# An antibody interface with a prophage regulatory protein

The target was a prophage regulatory protein from Hyphomicrobiales, possibly just one domain of it. Its binding site combined parts of two helices with loops and a short strand.

Target sequence: MHTGAANDNFPERLLKLREVRAITSLGTSTIYRRMSVGTFPKPLVLSDACVRWKESTVLAWISALPVAA

Starting antibody Fv: VH: QVQLQQPGAEVVKPGASVRLSCKASGYIFTSYYINWVKQRPGQGLEWIGNINPLYGTTNHNEKFKSKATLTADTSSSTAYMQLSSLTSDDSAVYYCARNLPGHLYFDYWGQGTTLTVSS VL: DVQMTQSPASLSVSVGETVTITCRASENIDGWLAWYQQKQGKSPQLLVYAASKLAAGVPSRFSGSGSGTQYSLKINSLQSEDFGSYYCQHYLGLPVTFGSGTKLEIK

Structure prediction before any mutation:
């Protein structure tokens, strides 16, 4: 089994809030509340009114979530 | 080879201020928060606060909000904590540690700075 | 704030034994819990995150478990390098808080 493919050409997508909500199943207020206390990643700023999340960052956040017992 | 480098010791007088440093290397400094943790002998670990180096925004444990000021210098990849109005209760080891964005556990820690407040 | 109650405060055990350290949160923390090992005179090192996930490089003799308010760290077949202090930490939200620690001494 080869493990050297960690940096394959995975397309980096920049997600709008709607897409973050779809991937995470979180509501808008939960995302912003978590961001304010450091329990959800903050977005990249493209301009004053335009923010995006890197898909890889959101997926990494998901992968580290606790699993139900 | 993620590293967080801290001076080993600082000795200061009561009533003074001190600025502790935490120099990061081996990763993109602005992609992770830097946290500060206090440990007094026999008292365990206390979270002081953190800083997002990209934006300079901070969160504090309310207990330390007036005691600690957190800053970061992205050009030197260094986080700082200034402790003011020092008393003997501030004598402790102070660690810096980083967390994965969105998860407030600490995967890498500095070696700690032993702060001694003595007259 | 969430309070973490950790037990026991200390343990004296022999190499090869199995150890269980427990941590109770004052409210449901939904698996948002980490464990750290701190050897004498050193900084803490992450062992477990998300209640049950091993950090990189941590030997498989360590395991975390639990849900709700009750969590445990288990060390199977204790090795001489495992002595030191162990701390749990919740991170459901800010402020994060730590248990009071468990000192593990080799008998």
């Amino acid at each position: 089994m080869h493990t050297g493919a960690a940096n394959d050409n995975f397309p980096e997508r920049l997600l709008k809030l709607r897409e973050v909500r779809a991937i995470t199943s979180l509501g808008t207020s939960t995302i912003y509340r978590r961001m304010s206390v450091g329990t959800f990643p903050k977005p990249l700023v493209l301009s004053d009114a335009c923010v995006r999340w890197k898909e890889s960052t959101v997926l990494a956040w998901i992968s580290a979530l606790p699993v139900a017992a | 080879q993620v590293q967080l480098q801290q001076p080993g010791a600082e000795v200061v007088k009561p009533g003074a201020s001190v600025r502790l440093s935490c120099k990061a290397s081996g990763y993109i400094f602005t992609s992770y928060y830097i946290n500060w943790v206090k440990q007094r002998p026999g008292q365990g670990l206390e979270w002081i606060g953190n800083i997002n180096p990209l934006y300079g925004t901070t969160n504090h444990n309310e207990k330390f909000k007036s005691k600690a000021t957190l800053t970061a210098d992205t050009s030197s990849s260094t986080a700082y904590m200034q402790l003011s109005s020092l008393t003997s209760d501030d004598s402790a080891v102070y660690y810096c540690a980083r967390n994965l964005p969105g998860h407030l556990y600490f995967d890498y820690w500095g070696q700690g700075t032993t702060l001694t407040v003595s007259s | 704030d969430v309070q973490m109650t950790q037990s026991p405060a200390s343990l004296s055990v022999s190499v090869g034994e199995t150890v269980t350290i427990t941590c109770r949160a004052s409210e449901n923390i939904d698996g948002w819990l980490a464990w750290y090992q701190q050897k004498q005179g050193k900084s803490p090192q992450l062992l477990v995150y998300a209640a049950s996930k091993l950090a990189a490089g941590v030997p498989s003799r360590f395991s975390g478990s639990g849900s709700g308010t009750q969590y445990s760290l288990k060390i199977n077949s204790l090795q001489s390098e495992d002595f030191g202090s162990y701390y749990c930490q919740h991170y459901l939200g800010l402020p994060v808080t730590f248990g009071s620690g468990t000192k593990l001494e080799i008998k």

Numbering is sequential along each chain. All structures and binding outcomes came from computation, not measurement. Each variant was compared with the template, the best design up to that point.

## The heavy-chain loops and light-chain rim

Heavy-chain Asn52Leu was expected to leave the complex about as stable as before. Asn52 had only grazed target Lys42, and leucine found no lasting contact, so little was exchanged.

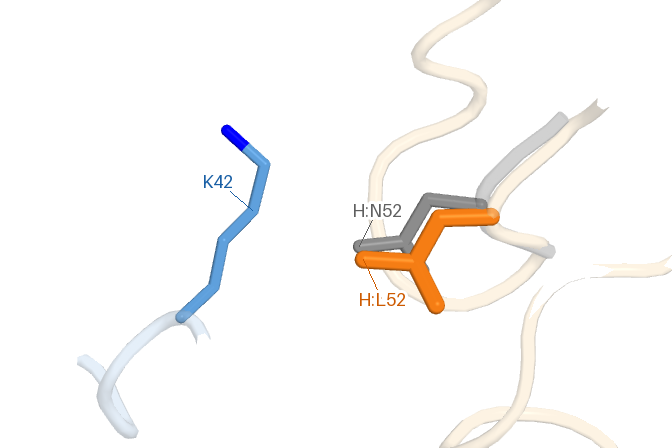
Heavy-chain Asn52Leu near target Lys42, with the old side chain gray, the new one orange and target residues blue. The close-ups each come from a single predicted structure, whose polar contacts are dashed; some don't hold up in repeat predictions, and the text doesn't count them.

Heavy-chain Tyr105Ala with light-chain Asp30Leu was predicted to disfavor binding. The original residues had merely brushed target Ala64 and Pro66, respectively, yet the variant could not be docked reliably. Such light contacts did not explain the loss.

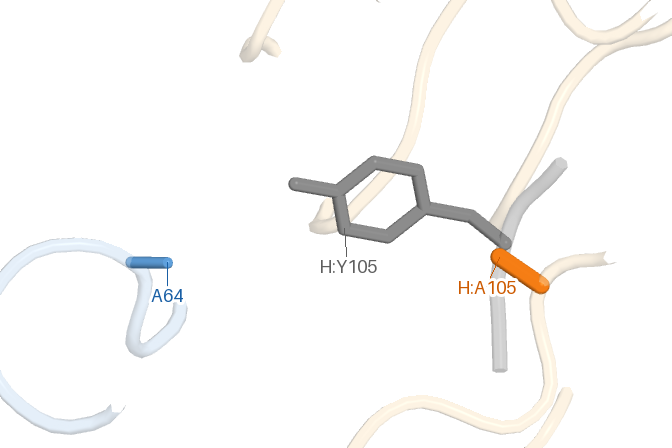
Heavy-chain Tyr105Ala beside target Ala64.

Against the template, heavy-chain Leu104Glu was predicted to give a much poorer binder. Leu104, in CDR-H3, had rested on target Gly38, and without it no convincing complex emerged. Glycine exposes the backbone to close packing, and burying a carboxylate there was probably costly.

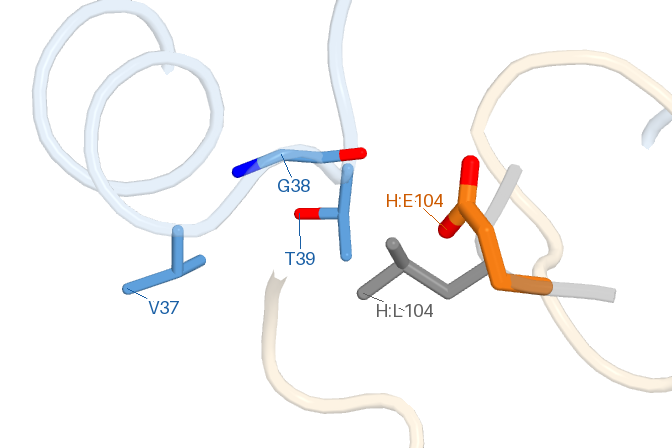
Heavy-chain Leu104Glu with target Val37, Gly38 and Thr39.

The computed effect of heavy-chain Tyr33Arg with light-chain Lys53Leu was strongly unfavorable, and the binding geometry became uncertain. Tyr33 had scarcely reached target Lys42, whose charge might repel arginine. Lys53 had hydrogen-bonded to the backbone of target Ser63 and Leu65, which a leucine side chain cannot do. Either mutation could have been responsible.

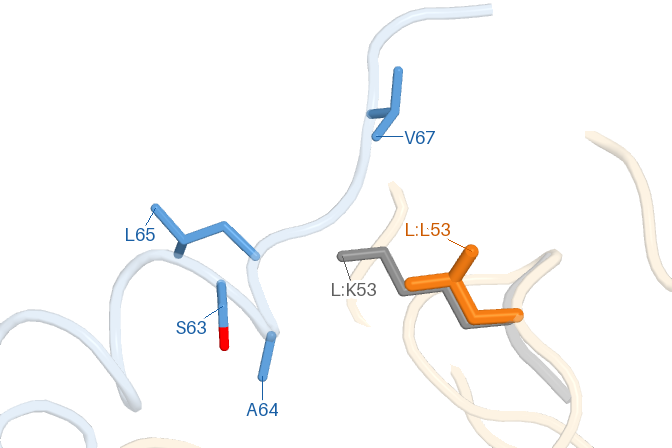
Light-chain Lys53Leu, laid onto the template's pose, with target Ser63, Ala64, Leu65 and Val67.

Heavy-chain Leu104Phe was expected to weaken the complex greatly. Again leucine's contact with target Gly38 gave way to an unreliable pose. Since phenylalanine is also nonpolar, this position seemed to depend on leucine's size and shape as well as its hydrophobicity.

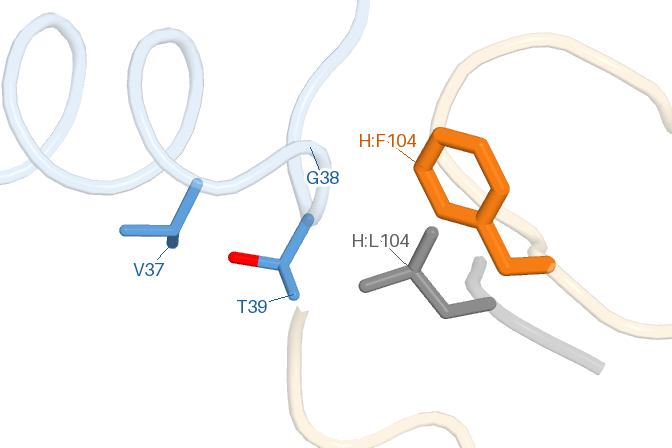
Heavy-chain Leu104Phe with target Val37, Gly38 and Thr39.

Heavy-chain Asn59Thr with Gly102Arg was predicted to disfavor binding strongly, leaving no dependable pose. Asn59 had only skimmed target Ser36, whereas the backbone of Gly102 had hydrogen-bonded to target Trp61. So close an approach may leave no room for arginine, although the two mutations were not separated.

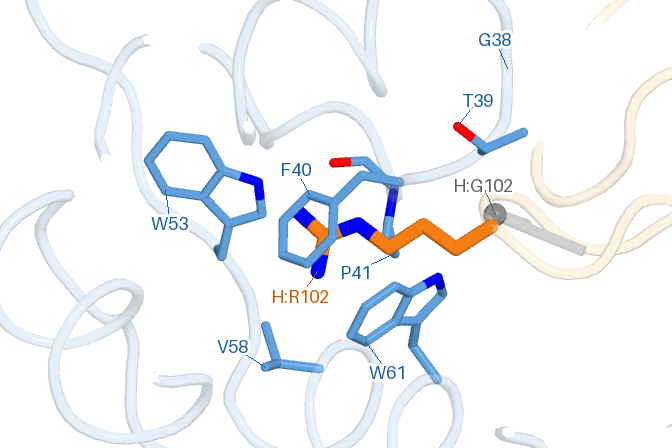
Heavy-chain Gly102Arg, laid onto the template's pose, near target Gly38, Phe40, Pro41 and Trp61.

Heavy-chain Tyr105Thr was predicted to make a far poorer binder, with no well-defined placement. Tyrosine's faint contact with target Ala64 could hardly account for this. Both variants lacking the ring had lost their pose, suggesting that it supported CDR-H3 or the pairing of the chains.

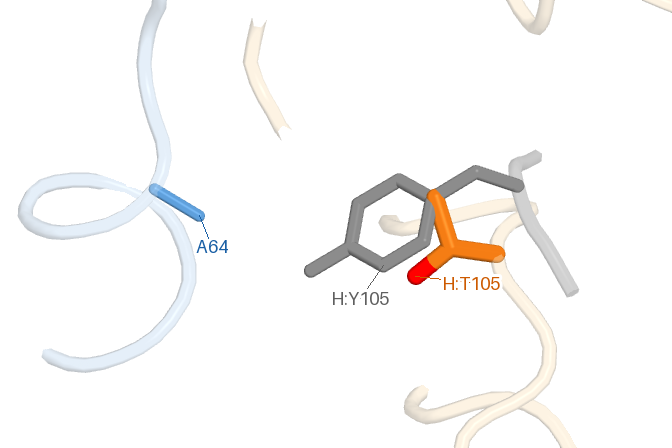
Heavy-chain Tyr105Thr beside target Ala64.

## Around target Lys42 and Pro66

The computed effect of heavy-chain Asn52Asp was favorable, and this variant became the template. Asn52 had grazed target Lys42. Aspartate made no persistent contact itself, but heavy-chain Thr57 gained a hydrogen bond to that lysine. A nearby negative charge may have helped position Lys42, something neither asparagine nor leucine offered.

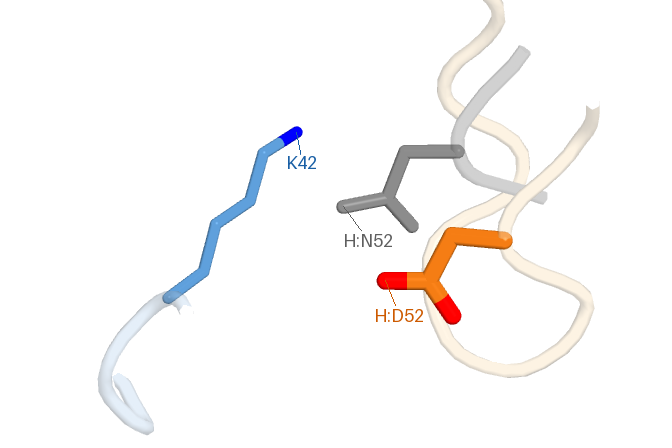
Heavy-chain Asn52Asp near target Lys42.

Heavy-chain Leu100Val with light-chain Trp32Tyr was expected to strengthen the complex, and both were carried forward. Val100 gave up leucine's marginal contact with target Ala60. Light-chain Tyr32 lay against target Pro66, where tryptophan had covered Leu65 too.

Elsewhere, heavy-chain Tyr33 gained a hydrogen bond to the target Met35 backbone and settled on target Gly38. Heavy-chain Asp52 now pressed against target Lys42, while the Thr57 bond disappeared. The smaller side chains may have let the antibody reseat, though neither could be credited alone.

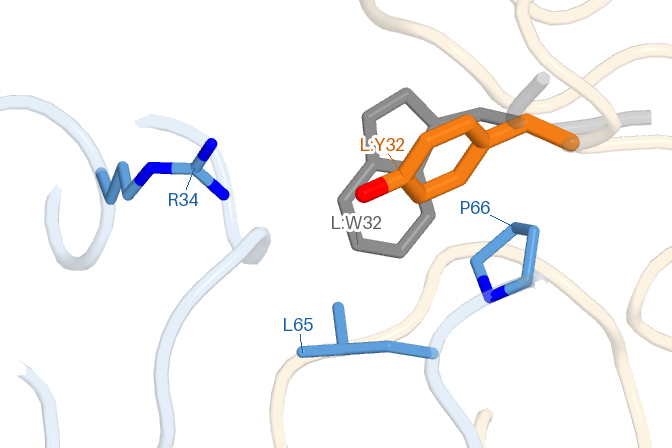
Light-chain Trp32Tyr with target Arg34, Leu65 and Pro66.

Light-chain Tyr32Phe had a neutral predicted influence on binding, so tyrosine stayed. Phenylalanine kept the contact with target Pro66 and added Leu65. Aromatic rings stack well on proline, and the hydroxyl appeared dispensable.

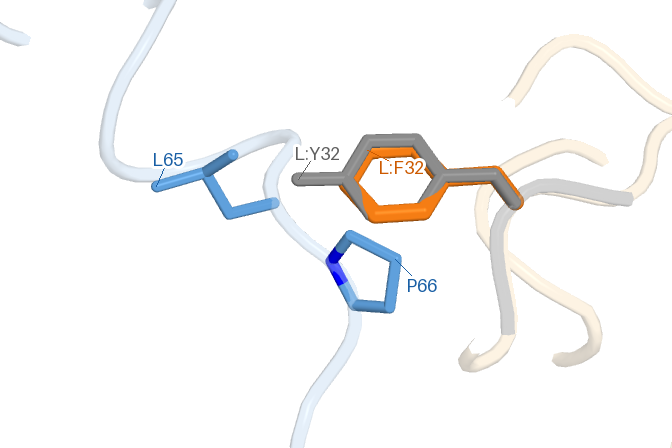
Light-chain Tyr32Phe with target Leu65 and Pro66.

## CDR-H3 and its flanking loops

Against the template, heavy-chain Gly102Leu was predicted to give a far poorer binder. Glycine's backbone had bonded to target Trp61, but with leucine no credible pose formed. This single mutation supported the inference that the position needed glycine's small size or backbone flexibility.

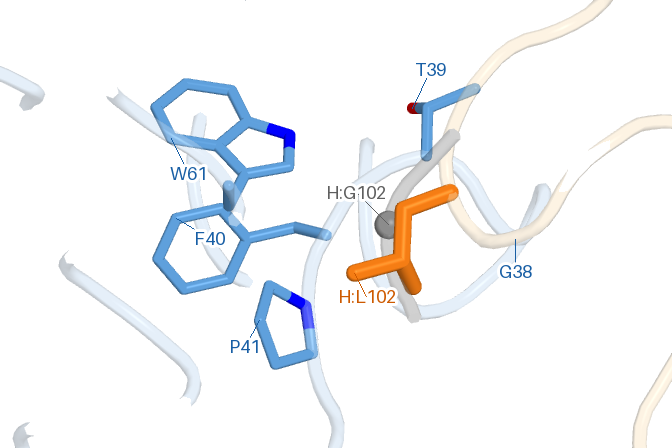
Heavy-chain Gly102Leu near target Gly38, Phe40, Pro41 and Trp61.

The computed effect of heavy-chain Ser31His was negligible, and it was not retained. Serine had brushed target Lys42, and histidine reached Leu44 as well. Both contacts were glancing, as might be expected at the edge of an interface.

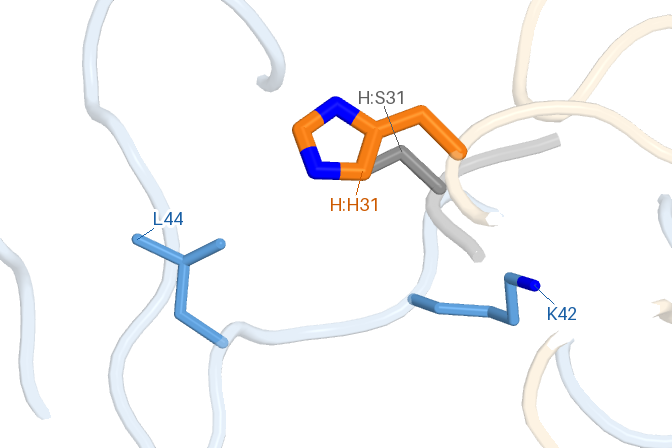
Heavy-chain Ser31His with target Lys42 and Leu44.

Heavy-chain Leu54Glu with light-chain Asp30Ile was expected to weaken the complex. Leu54 had lightly touched target Lys42, Pro43 and Val45, and glutamate no longer reached Pro43. Light-chain Ile30 skimmed target Pro66 just as aspartate had. Charge beside the nonpolar Val45 may have hurt, but both variants that replaced Asp30 had fared worse, so the cause remained open.

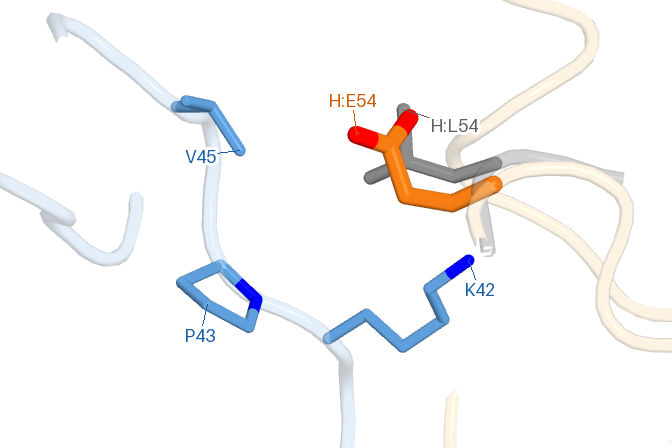
Heavy-chain Leu54Glu with target Lys42, Pro43 and Val45.

Heavy-chain Tyr55Leu with Gly102Ile was predicted to disfavor binding strongly, and no reliable complex was obtained. In this template Tyr55 only grazed target Val45, while Gly102 still bonded to target Trp61. Crowding at position 102 would fit the arginine and leucine results, though Tyr55Leu might have contributed.

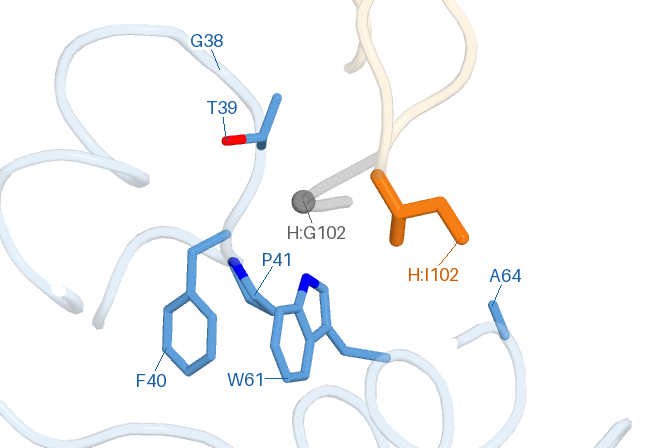
Heavy-chain Gly102Ile near target Gly38, Pro41, Trp61 and Ala64.

## The surface around target Gly38

Heavy-chain Tyr33Trp was predicted to give a better binder, and it became the template. Tyrosine had bonded to the target Met35 backbone and covered Gly38. Tryptophan gave up that bond but spread across target Ser36, Val37 and Gly38, while heavy-chain Asn59 gained packing against Val37. The broader ring apparently more than repaid the lost hydrogen bond.

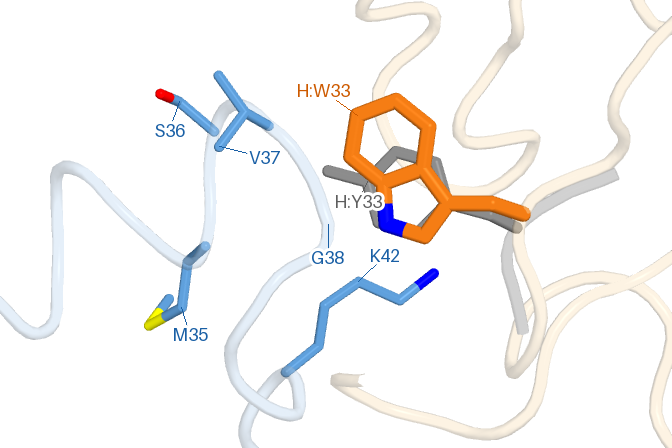
Heavy-chain Tyr33Trp with target Met35, Ser36, Val37, Gly38 and Lys42.

The computed effect of heavy-chain Asn59Phe with His103Phe was favorable, and both entered the template. Phe59 kept asparagine's contact with target Val37 but lost its hydrogen bond to the Ser36 backbone. Phe103, like histidine, nestled against target Trp61, Ala64 and Leu65. The hydrogen bond to the Trp61 backbone was replaced by one between the backbones of Phe103 and target Gly38.

Heavy-chain Leu54 and Pro101 gained packing against target Val45 and Pro41, respectively, while light-chain Leu94 lost its hold on target Val37. Nonpolar rings plausibly suited both hydrophobic patches, but their separate contributions were unknown.

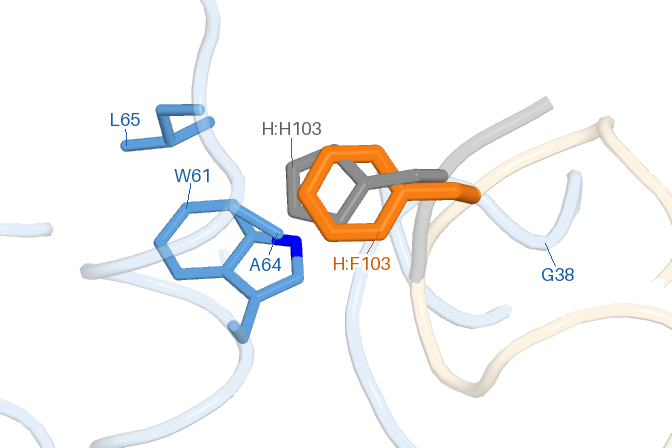
Heavy-chain His103Phe with target Gly38, Trp61, Ala64 and Leu65.

Heavy-chain Tyr32Leu with Asn99Asp was expected to leave the complex essentially unchanged, and the template stood. Before and after, these positions made only fleeting contact with target Lys42 and Gly38, respectively. Heavy-chain Leu54 lost its packing against target Val45, at no evident net cost.

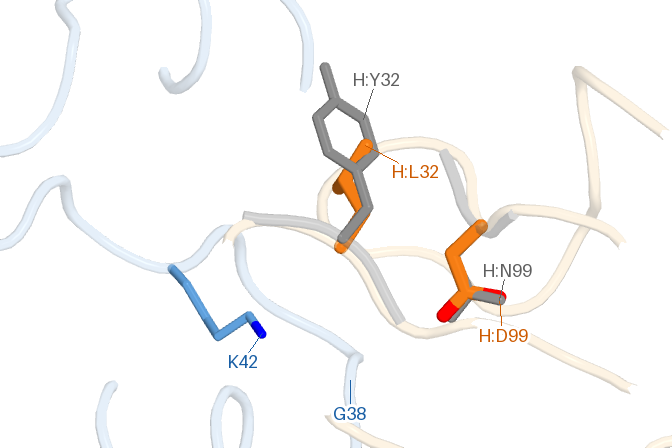
Heavy-chain Tyr32Leu and Asn99Asp with target Gly38 and Lys42.

## The interface as a whole

The best design carried heavy-chain Tyr33Trp, Asn52Asp, Asn59Phe, Leu100Val and His103Phe, plus light-chain Trp32Tyr. It was predicted to bind far better than the starting antibody, with a confidently modelled interface.

Final sequence: VH: QVQLQQPGAEVVKPGASVRLSCKASGYIFTSYWINWVKQRPGQGLEWIGNIDPLYGTTFHNEKFKSKATLTADTSSSTAYMQLSSLTSDDSAVYYCARNVPGFLYFDYWGQGTTLTVSS VL: DVQMTQSPASLSVSVGETVTITCRASENIDGYLAWYQQKQGKSPQLLVYAASKLAAGVPSRFSGSGSGTQYSLKINSLQSEDFGSYYCQHYLGLPVTFGSGTKLEIK

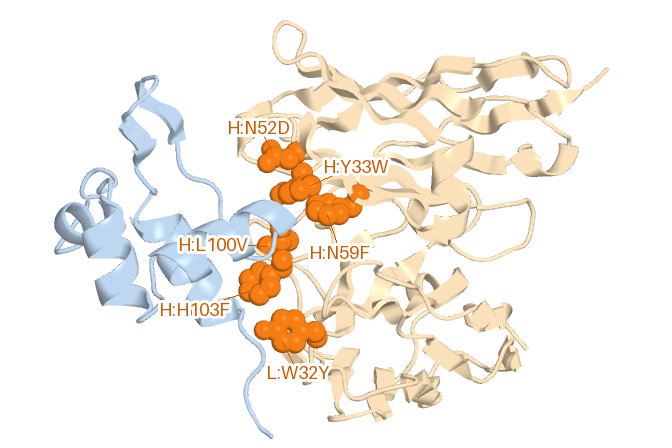
The whole final complex, with the target pale blue, the binder pale orange and side chains that differ from the start as orange spheres.

The predictions favored broad nonpolar packing on this target. In the heavy chain, Trp33 and Phe59 covered the patch around target Val37, and Phe103 lay against target Trp61, Ala64 and Leu65. Heavy-chain Pro101 and Leu54 met target Pro41 and Val45. An acidic residue suited heavy-chain position 52, where aspartate formed a salt bridge with target Lys42, which also bonded to the heavy-chain Thr30 backbone.

In the light chain, the models favored tyrosine or phenylalanine at position 32 against target Pro66. Ala50 and Tyr49 added packing on target Pro66 and Ala64, while Lys53 bonded to the backbone of target Ser63 and Leu65.

Heavy-chain Gly102, Leu104 and Tyr105 appeared best preserved. The predictions argued against a bulky side chain at 102, an acidic or aromatic one at 104, and a small one at 105. More tentatively, because these mutations came only in pairs, they discouraged nonpolar replacements for light-chain Asp30 and Lys53.